Q: What is the target?

A: An HMA domain-containing protein from Marchantiales, possibly just one domain of it. The binder is a nanobody. All structures and binding outcomes here come from computation, not experiment.

Q: The target sequence is: MSNSGYNEFFNYMPQLVQEDGSSDEDEGLITVVLKMPLLTDESEERVQQKLKAVEGVSSVHIDVTRHKVTVKGTAEPATVLAKARKVMPQTELW

The starting nanobody, numbered sequentially along its chain, is: QVQLQESGGGLVQAGGSLRLSCVASGRTDGIGNMVWFRQAPGKERKFVAAIYGEDTIYAESVKGRFTISRDNAKNTVHLQMNSLKPEDTAVYYCHSVDWPLDEVYWGKGTQVTVSS

Computed backbone of the complex, before any changes:
């Protein structure tokens, strides 16, 4: 399990392992970047909450004007994408 | 580079209608969505409506009154604004993102003024 918890108002949730550079020495942190084309300022909080709840997610950063969502943690990209698609089916990997 | 140009703004009485257009030019092949934002005097720019492929979404304050649509050529997006209210008064901006290049584009804006 990758390290580097996110230490804000969320409890310790309890951080790219690129496919071609698969080994970060002791972290296994993964960055998943999503495009969510219908993301709006009215949906931002809901998306944040849904993705933060995924096992292994440490942080979620949302850039509403770019429709860009960056998810960091140990969760697998396919898992993150599937969860995001339950919120917005048009979601794709960046 | 992509350039976005809005048109169709103006002065209209409450209850009236306006149709805004946004024309995209330049290298538009990386643009996936088209979005309208608006900025009222003294306020932050806020989402109005977006279109992505055949999918559309609207801000709650405009649902049922505004309709976003796209021409077949995909270079022009329209915002049909019906049942206009004084609180719709704002500069309306067209916006898009080229996701592969991570580039953001904004138009210059078109003023919409709704008098009571």
């Amino acid at each position: 399990m990758s390290n580097s918890g996110y230490n804000e108002f969320f409890n310790y949730m309890p951080q790219l392992v690129q496919e071609d550079g698969s080994s970060d020495e002791d972290e296994g942190l993964i960055t998943v970047v999503l495009k969510m084309p219908l993301l709006t300022d009215e949906s931002e909080e809901r998306v944040q909450q849904k993705l933060k709840a995924v096992e292994g997610v440490s942080s979620v950063h949302i850039d509403v004007t770019r429709h860009k969502v960056t998810v960091k943690g140990t969760a697998e990209p396919a898992t993150v994408l599937a969860k995001a698609r339950k919120v917005m089916p048009q979601t794709e990997l960046w | 580079q992509v350039q976005l140009q809005e048109s169709g703004g103006g002065l209209v009485q409450a209850g009236g209608s306006l149709r805004l257009s946004c024309v995209a030019s330049g290298r538009t092949d990386g643009i996936g969505n088209m979005v309208w934002f608006r900025q009222a005097p003294g306020k932050e720019r806020k989402f109005v409506a977006a279109i992505y492929g055949e999918d559309t979404i609207y801000a709650e304050s405009v649902k049922g009154r505004f309709t976003i649509s796209r021409d077949n050529a995909k270079n022009t997006v329209h915002l049909q604004m019906n049942s206009l209210k004084p609180e719709d008064t704002a500069v309306y901006y067209c916006h898009s993102v080229d996701w592969p290049l991570d580039e953001v584009y904004w138009g210059k804006g078109t003023q919409v003024t709704v008098s009571s």

Where is the site?

A: It spans target Lys35, the loop from Pro37 to Glu42, Thr65 to His67, and Gln90, Glu92 and Trp94. Substitutions are always in the binder, and the residues they touch are the target's. Each round is compared with the template, the best design so far.

Q: The first round is p.Trp99Gln in CDR3. Trp99 packs against Lys35, Pro37, His67 and Trp94, and hydrogen-bonds to Trp94 and the Arg66 backbone. How is the variant predicted to fare?

A: Far worse. No reliable pose emerges, suggesting that the starting design depends on this broad ring as an anchor.

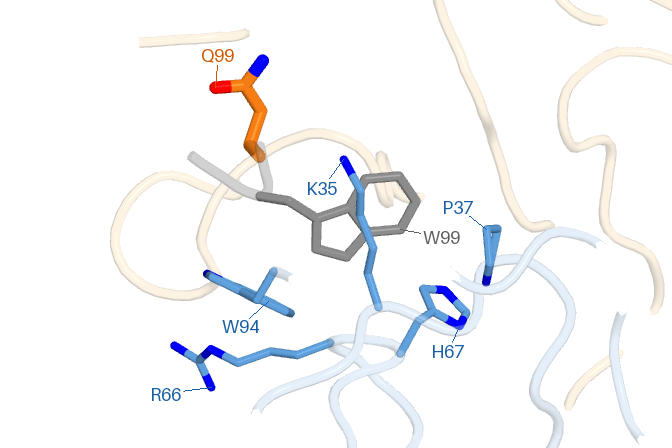
Here p.Trp99Gln is laid onto the earlier pose near Lys35, Pro37, Arg66, His67 and Trp94, with the old side chain gray, the new one orange and target residues blue. The close-ups each come from a single predicted structure, whose polar contacts are dashed; the description keeps to bonds found in a majority of the models.

Q: In CDR2, Ile57 rests against Leu38 and Thr40. Can p.Ile57Val out-bind the template in the predictions?

A: No, it ties. Valine keeps both contacts, so the extra carbon seems dispensable. The template retains isoleucine.

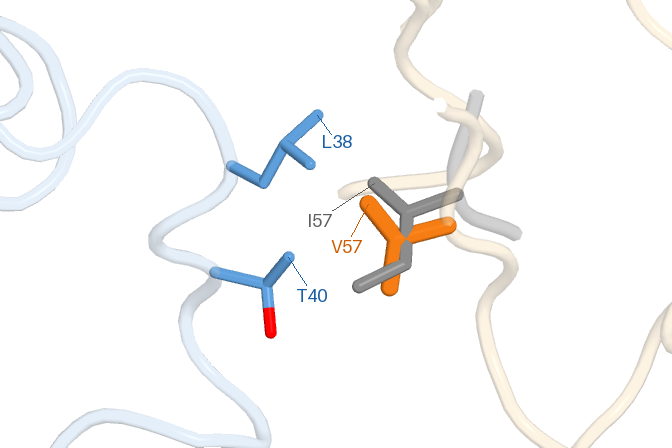
The p.Ile57Val substitution is shown beside Leu38 and Thr40.

Q: Asn33 in CDR1 hydrogen-bonds to His67 and the Pro37 backbone. What is the computed verdict on p.Asn33Val?

A: Favourable; predicted binding goes up, and this becomes the template. Valine gives up both bonds and packs against His67. A small nonpolar group probably costs less to bury than an amide, which must shed water.

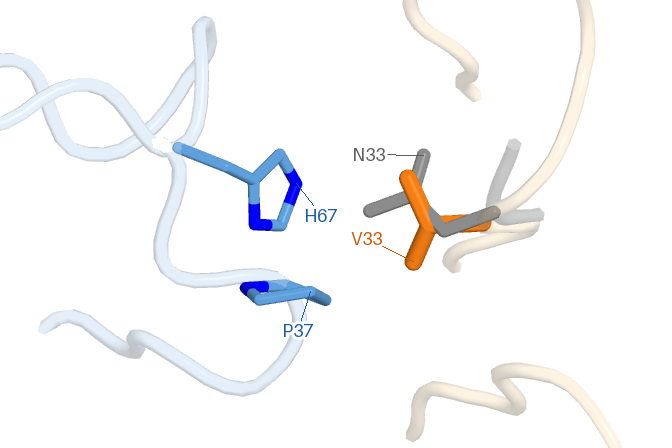
Target Pro37 and His67 are drawn with p.Asn33Val.

Q: Val97 in CDR3 lies against Arg66. Is p.Val97Trp a predicted improvement or regression?

A: A large regression. The ring reaches Arg66, His67 and Trp94, but binder Trp99 loses its His67 packing and its bond to the Arg66 backbone. The two tryptophans may crowd each other.

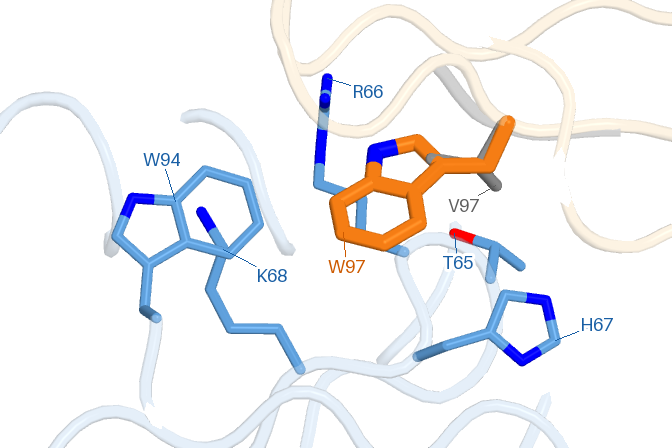
For p.Val97Trp, the old binder is laid onto the new pose near Arg66, His67 and Trp94.

Q: Gly53 in CDR2 makes no steady contact. How does p.Gly53Arg fare in the model?

A: About equally, so glycine stays. Arginine forms a salt bridge with Glu92, but the cost of immobilizing a long, well-hydrated side chain may cancel the gain.

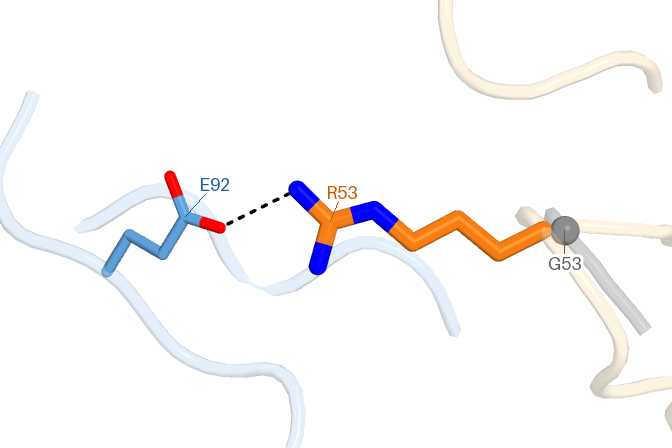
The p.Gly53Arg substitution appears with Glu92.

Q: Gly32 in CDR1 has no lasting contact, while Val97 touches Arg66. Is p.Gly32Asp + p.Val97Tyr expected to out-bind the template?

A: Yes, and both substitutions carry forward. Asp32 forms a salt bridge with Lys35, and Tyr97 packs against Arg66, His67 and Trp94. Binder Trp99 loses its Pro37 contact and its Arg66 backbone bond, and binder Asp102 leaves Trp94. Tyrosine may fit where the bulkier tryptophan does not, but this round cannot divide the credit between the two changes.

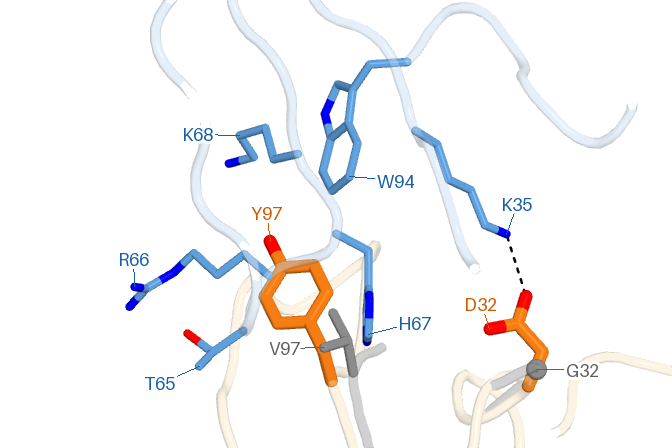
The pair p.Gly32Asp + p.Val97Tyr is shown with Lys35, Arg66, His67 and Trp94.

Q: Val104 in CDR3 also leans on Arg66. What verdict do the predictions give p.Val104Asp?

A: Strongly unfavourable. Aspartate keeps the contact and adds a salt bridge to Arg66. Elsewhere, binder Phe37 meets Thr65 and binder Tyr52 leaves Leu38. Since binder Asp102 already pairs with Arg66, a second acid may bring repulsion and a desolvation cost for little return.

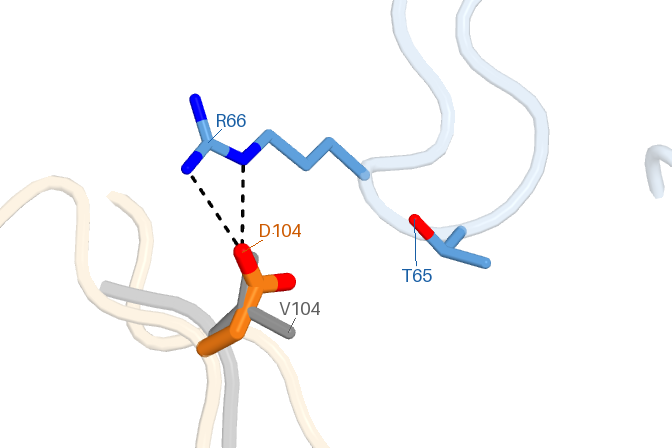
Target Thr65 and Arg66 accompany p.Val104Asp.

Q: Tyr97 covers Arg66, His67 and Trp94. In modelled binding, is p.Tyr97Asn an improvement or a regression?

A: A marked regression. Asparagine touches Arg66 and hydrogen-bonds to His67 but misses Trp94, and binder Val33 loses a contact with Pro37. New contacts from binder Asp102 to Arg66 and Trp94 apparently cannot replace the ring.

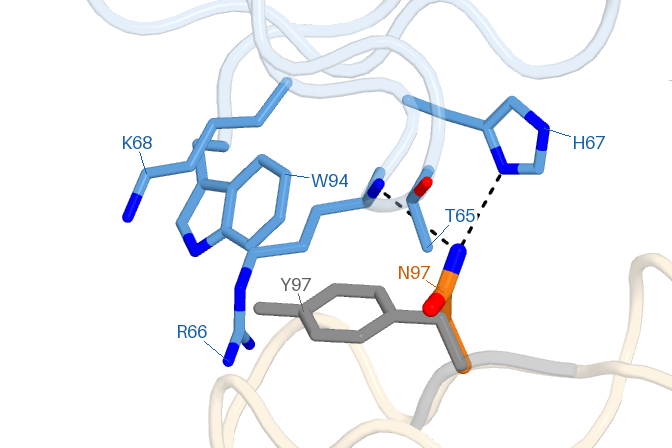
The p.Tyr97Asn substitution is drawn near Arg66, His67 and Trp94.

Q: From the same three-way contact, p.Tyr97Val restores the original residue while keeping binder Asp32. How is it predicted to fare?

A: Far worse. Valine reaches only Arg66, and binder Val33 again leaves Pro37, although binder Tyr52 gains a bond to Lys35 and binder Asp102 regains Trp94. This isolates tyrosine as important in this template, without establishing what Asp32 adds.

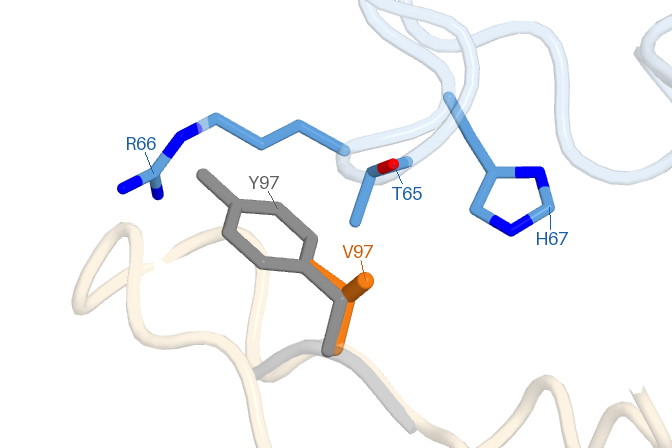
For p.Tyr97Val, the old binder is laid onto the new pose beside Thr65, Arg66 and His67.

Q: His95 in CDR3 packs against Thr65 and hydrogen-bonds to its backbone. Can p.His95Asn beat the template's predicted binding?

A: No, it falls far short. Asparagine only grazes Thr65, and binder Tyr52 loses Leu38. The amide is probably too short to supply histidine's bond and packing.

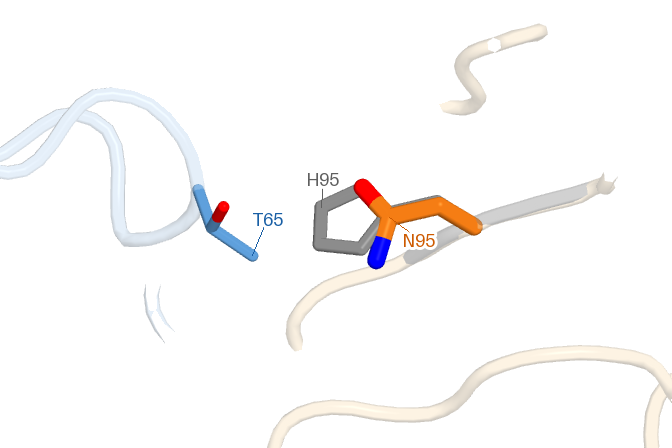
For p.His95Asn, the old binder is laid onto the new pose at Thr65.

Q: Tyr97 spans Arg66, His67 and Trp94, and Asp102 in CDR3 pairs with Arg66. What is the computed verdict on p.Tyr97Ser + p.Asp102Glu?

A: Very unfavourable. Serine merely brushes Thr65, Arg66 and His67, while glutamate pairs with Lys68 instead and packs against Trp94. Losing the ring could explain this, given the other small residues at 97, but glutamate's own effect is unresolved.

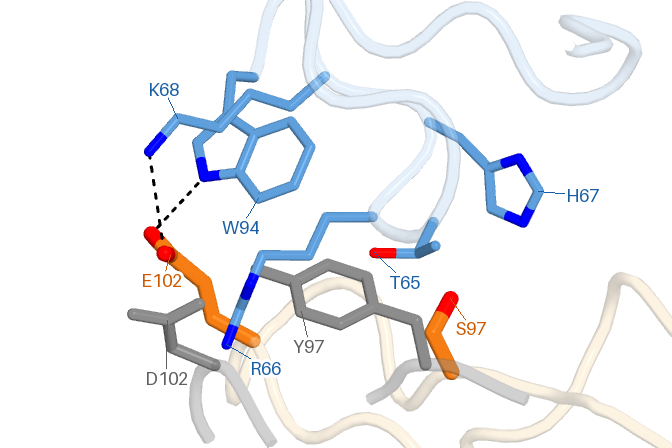
The pair p.Tyr97Ser + p.Asp102Glu appears with Thr65, Arg66, His67, Lys68 and Trp94.

Q: Binder Val35 in CDR1 hardly touches His67. Is p.Val35Arg expected to be an improvement or a regression?

A: A regression. Arginine hydrogen-bonds to the backbones of Leu39, Val64 and Thr65 and packs against Val64 and His67, while binder Tyr52 loses Leu38. Burying a charge without an acidic partner may cost more than those bonds repay.

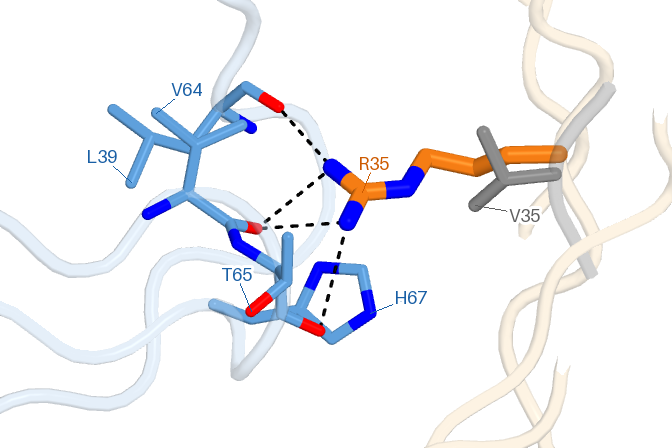
Target Leu39, Val64, Thr65 and His67 are drawn with p.Val35Arg.

Q: Asp55 in CDR2 packs against Gln90 and hydrogen-bonds to it. How does p.Asp55Gly compare in the predictions?

A: It fares worse. Glycine makes only glancing contact with Leu38 and Gln90. The lost bond, and perhaps a looser loop, would account for that.

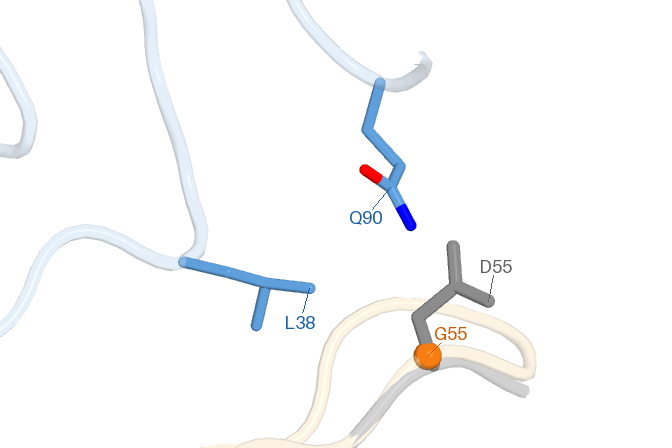
For p.Asp55Gly, the old binder is laid onto the new pose near Leu38 and Gln90.

Q: Ile57 still sits against Leu38 and Thr40. Is p.Ile57Asp predicted to out-bind the template?

A: No, it falls well short. Aspartate scarcely meets either residue. With valine tolerated earlier, this patch appears to need a nonpolar side chain.

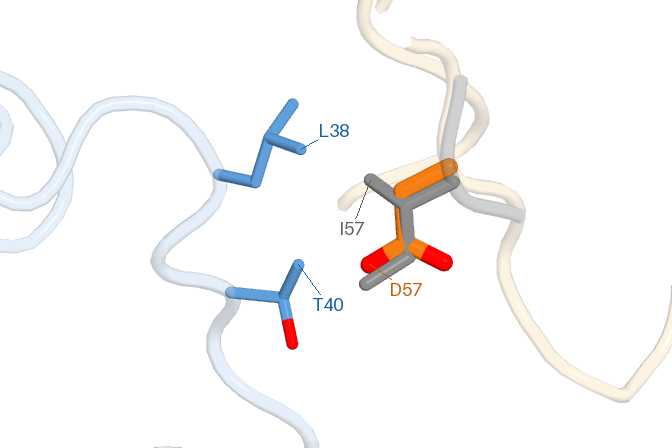
The p.Ile57Asp substitution is shown with Leu38 and Thr40.

Q: Trp99 now packs against Lys35, His67 and Trp94. What is the modelled verdict on p.Trp99Gln in this template?

A: Favourable; predicted binding rises, and glutamine carries forward. It touches only Trp94, and binder Tyr52 loses Leu38, so the contacts alone do not explain the gain. The same substitution left the starting design without a reliable pose, but the binder now has Asp32, Val33 and Tyr97. Plausibly Tyr97 has taken over as anchor, making a second large ring a burden.

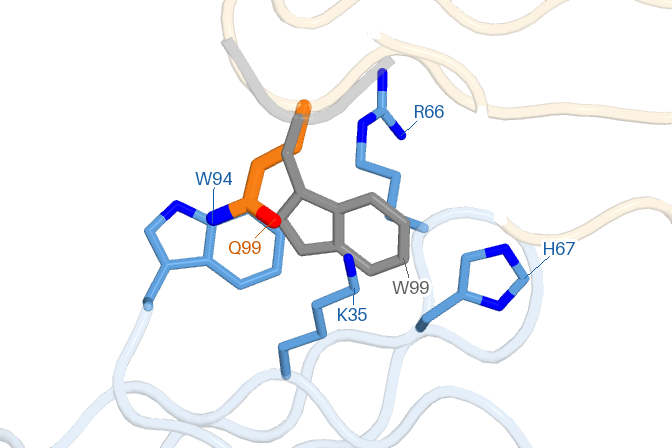
Target Lys35, Arg66, His67 and Trp94 accompany p.Trp99Gln.

Q: In CDR2, Tyr52 packs against Pro37 and Gln90, and Ala59 just brushes Glu42. Is p.Tyr52Ile + p.Ala59Thr a predicted improvement or regression?

A: A large regression. Isoleucine touches Pro37 and Leu38 but not Gln90, and threonine hydrogen-bonds to Glu42. Losing the aromatic ring may be the cause, though neither change appears alone.

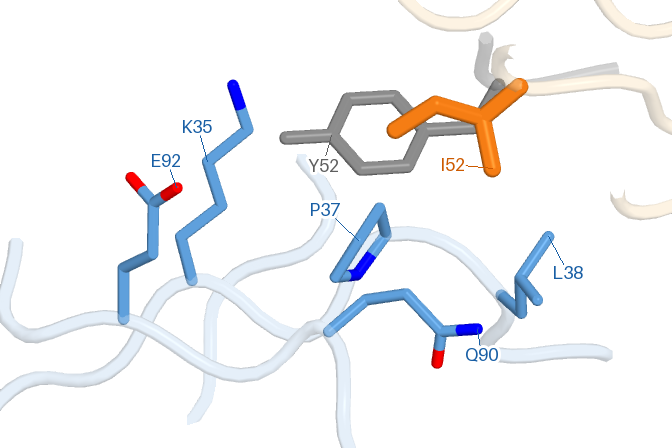
The p.Tyr52Ile substitution is drawn near Pro37, Leu38 and Gln90.

Q: Which design is best overall?

A: The one carrying p.Gly32Asp + p.Asn33Val + p.Val97Tyr + p.Trp99Gln. It is predicted to bind far better than the start, with a confidently modelled interface.

Its sequence is: QVQLQESGGGLVQAGGSLRLSCVASGRTDGIDVMVWFRQAPGKERKFVAAIYGEDTIYAESVKGRFTISRDNAKNTVHLQMNSLKPEDTAVYYCHSYDQPLDEVYWGKGTQVTVSS

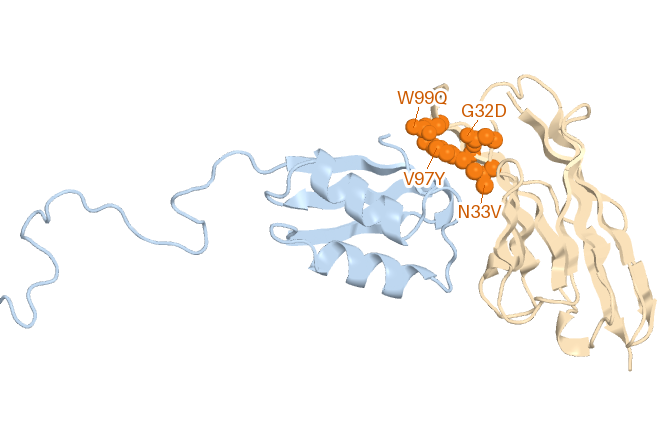
The whole final complex shows the target in pale blue and the binder in pale orange, with side chains that differ from the start as orange spheres.

Q: What does this target want from a binder?

A: The predictions favour tyrosine at binder position 97, covering target Arg66, His67 and Trp94, with glutamine at 99 once that tyrosine and the CDR1 changes are present. They favour nonpolar side chains at 33 against Pro37 and His67, at 57 against Leu38 and Thr40, and at 104 against Arg66. Binder His95 suits Thr65, and Asp55 suits Gln90.

Binder Asp32 and Asp102 pair with Lys35 and Arg66, and Tyr52 covers Pro37 and Gln90, though their individual worth is less certain. Framework Phe47, Glu60 and Trp106 hold the Thr40 to Glu42 loop and Thr65 but are never varied.

The predictions argue against small residues at 97, tryptophans at both 97 and 99, aspartate at 57 or 104, arginine at 35, and shortening 55 or 95. An added salt bridge or hydrogen bond is no guarantee of better predicted binding, especially when it replaces well-fitted packing.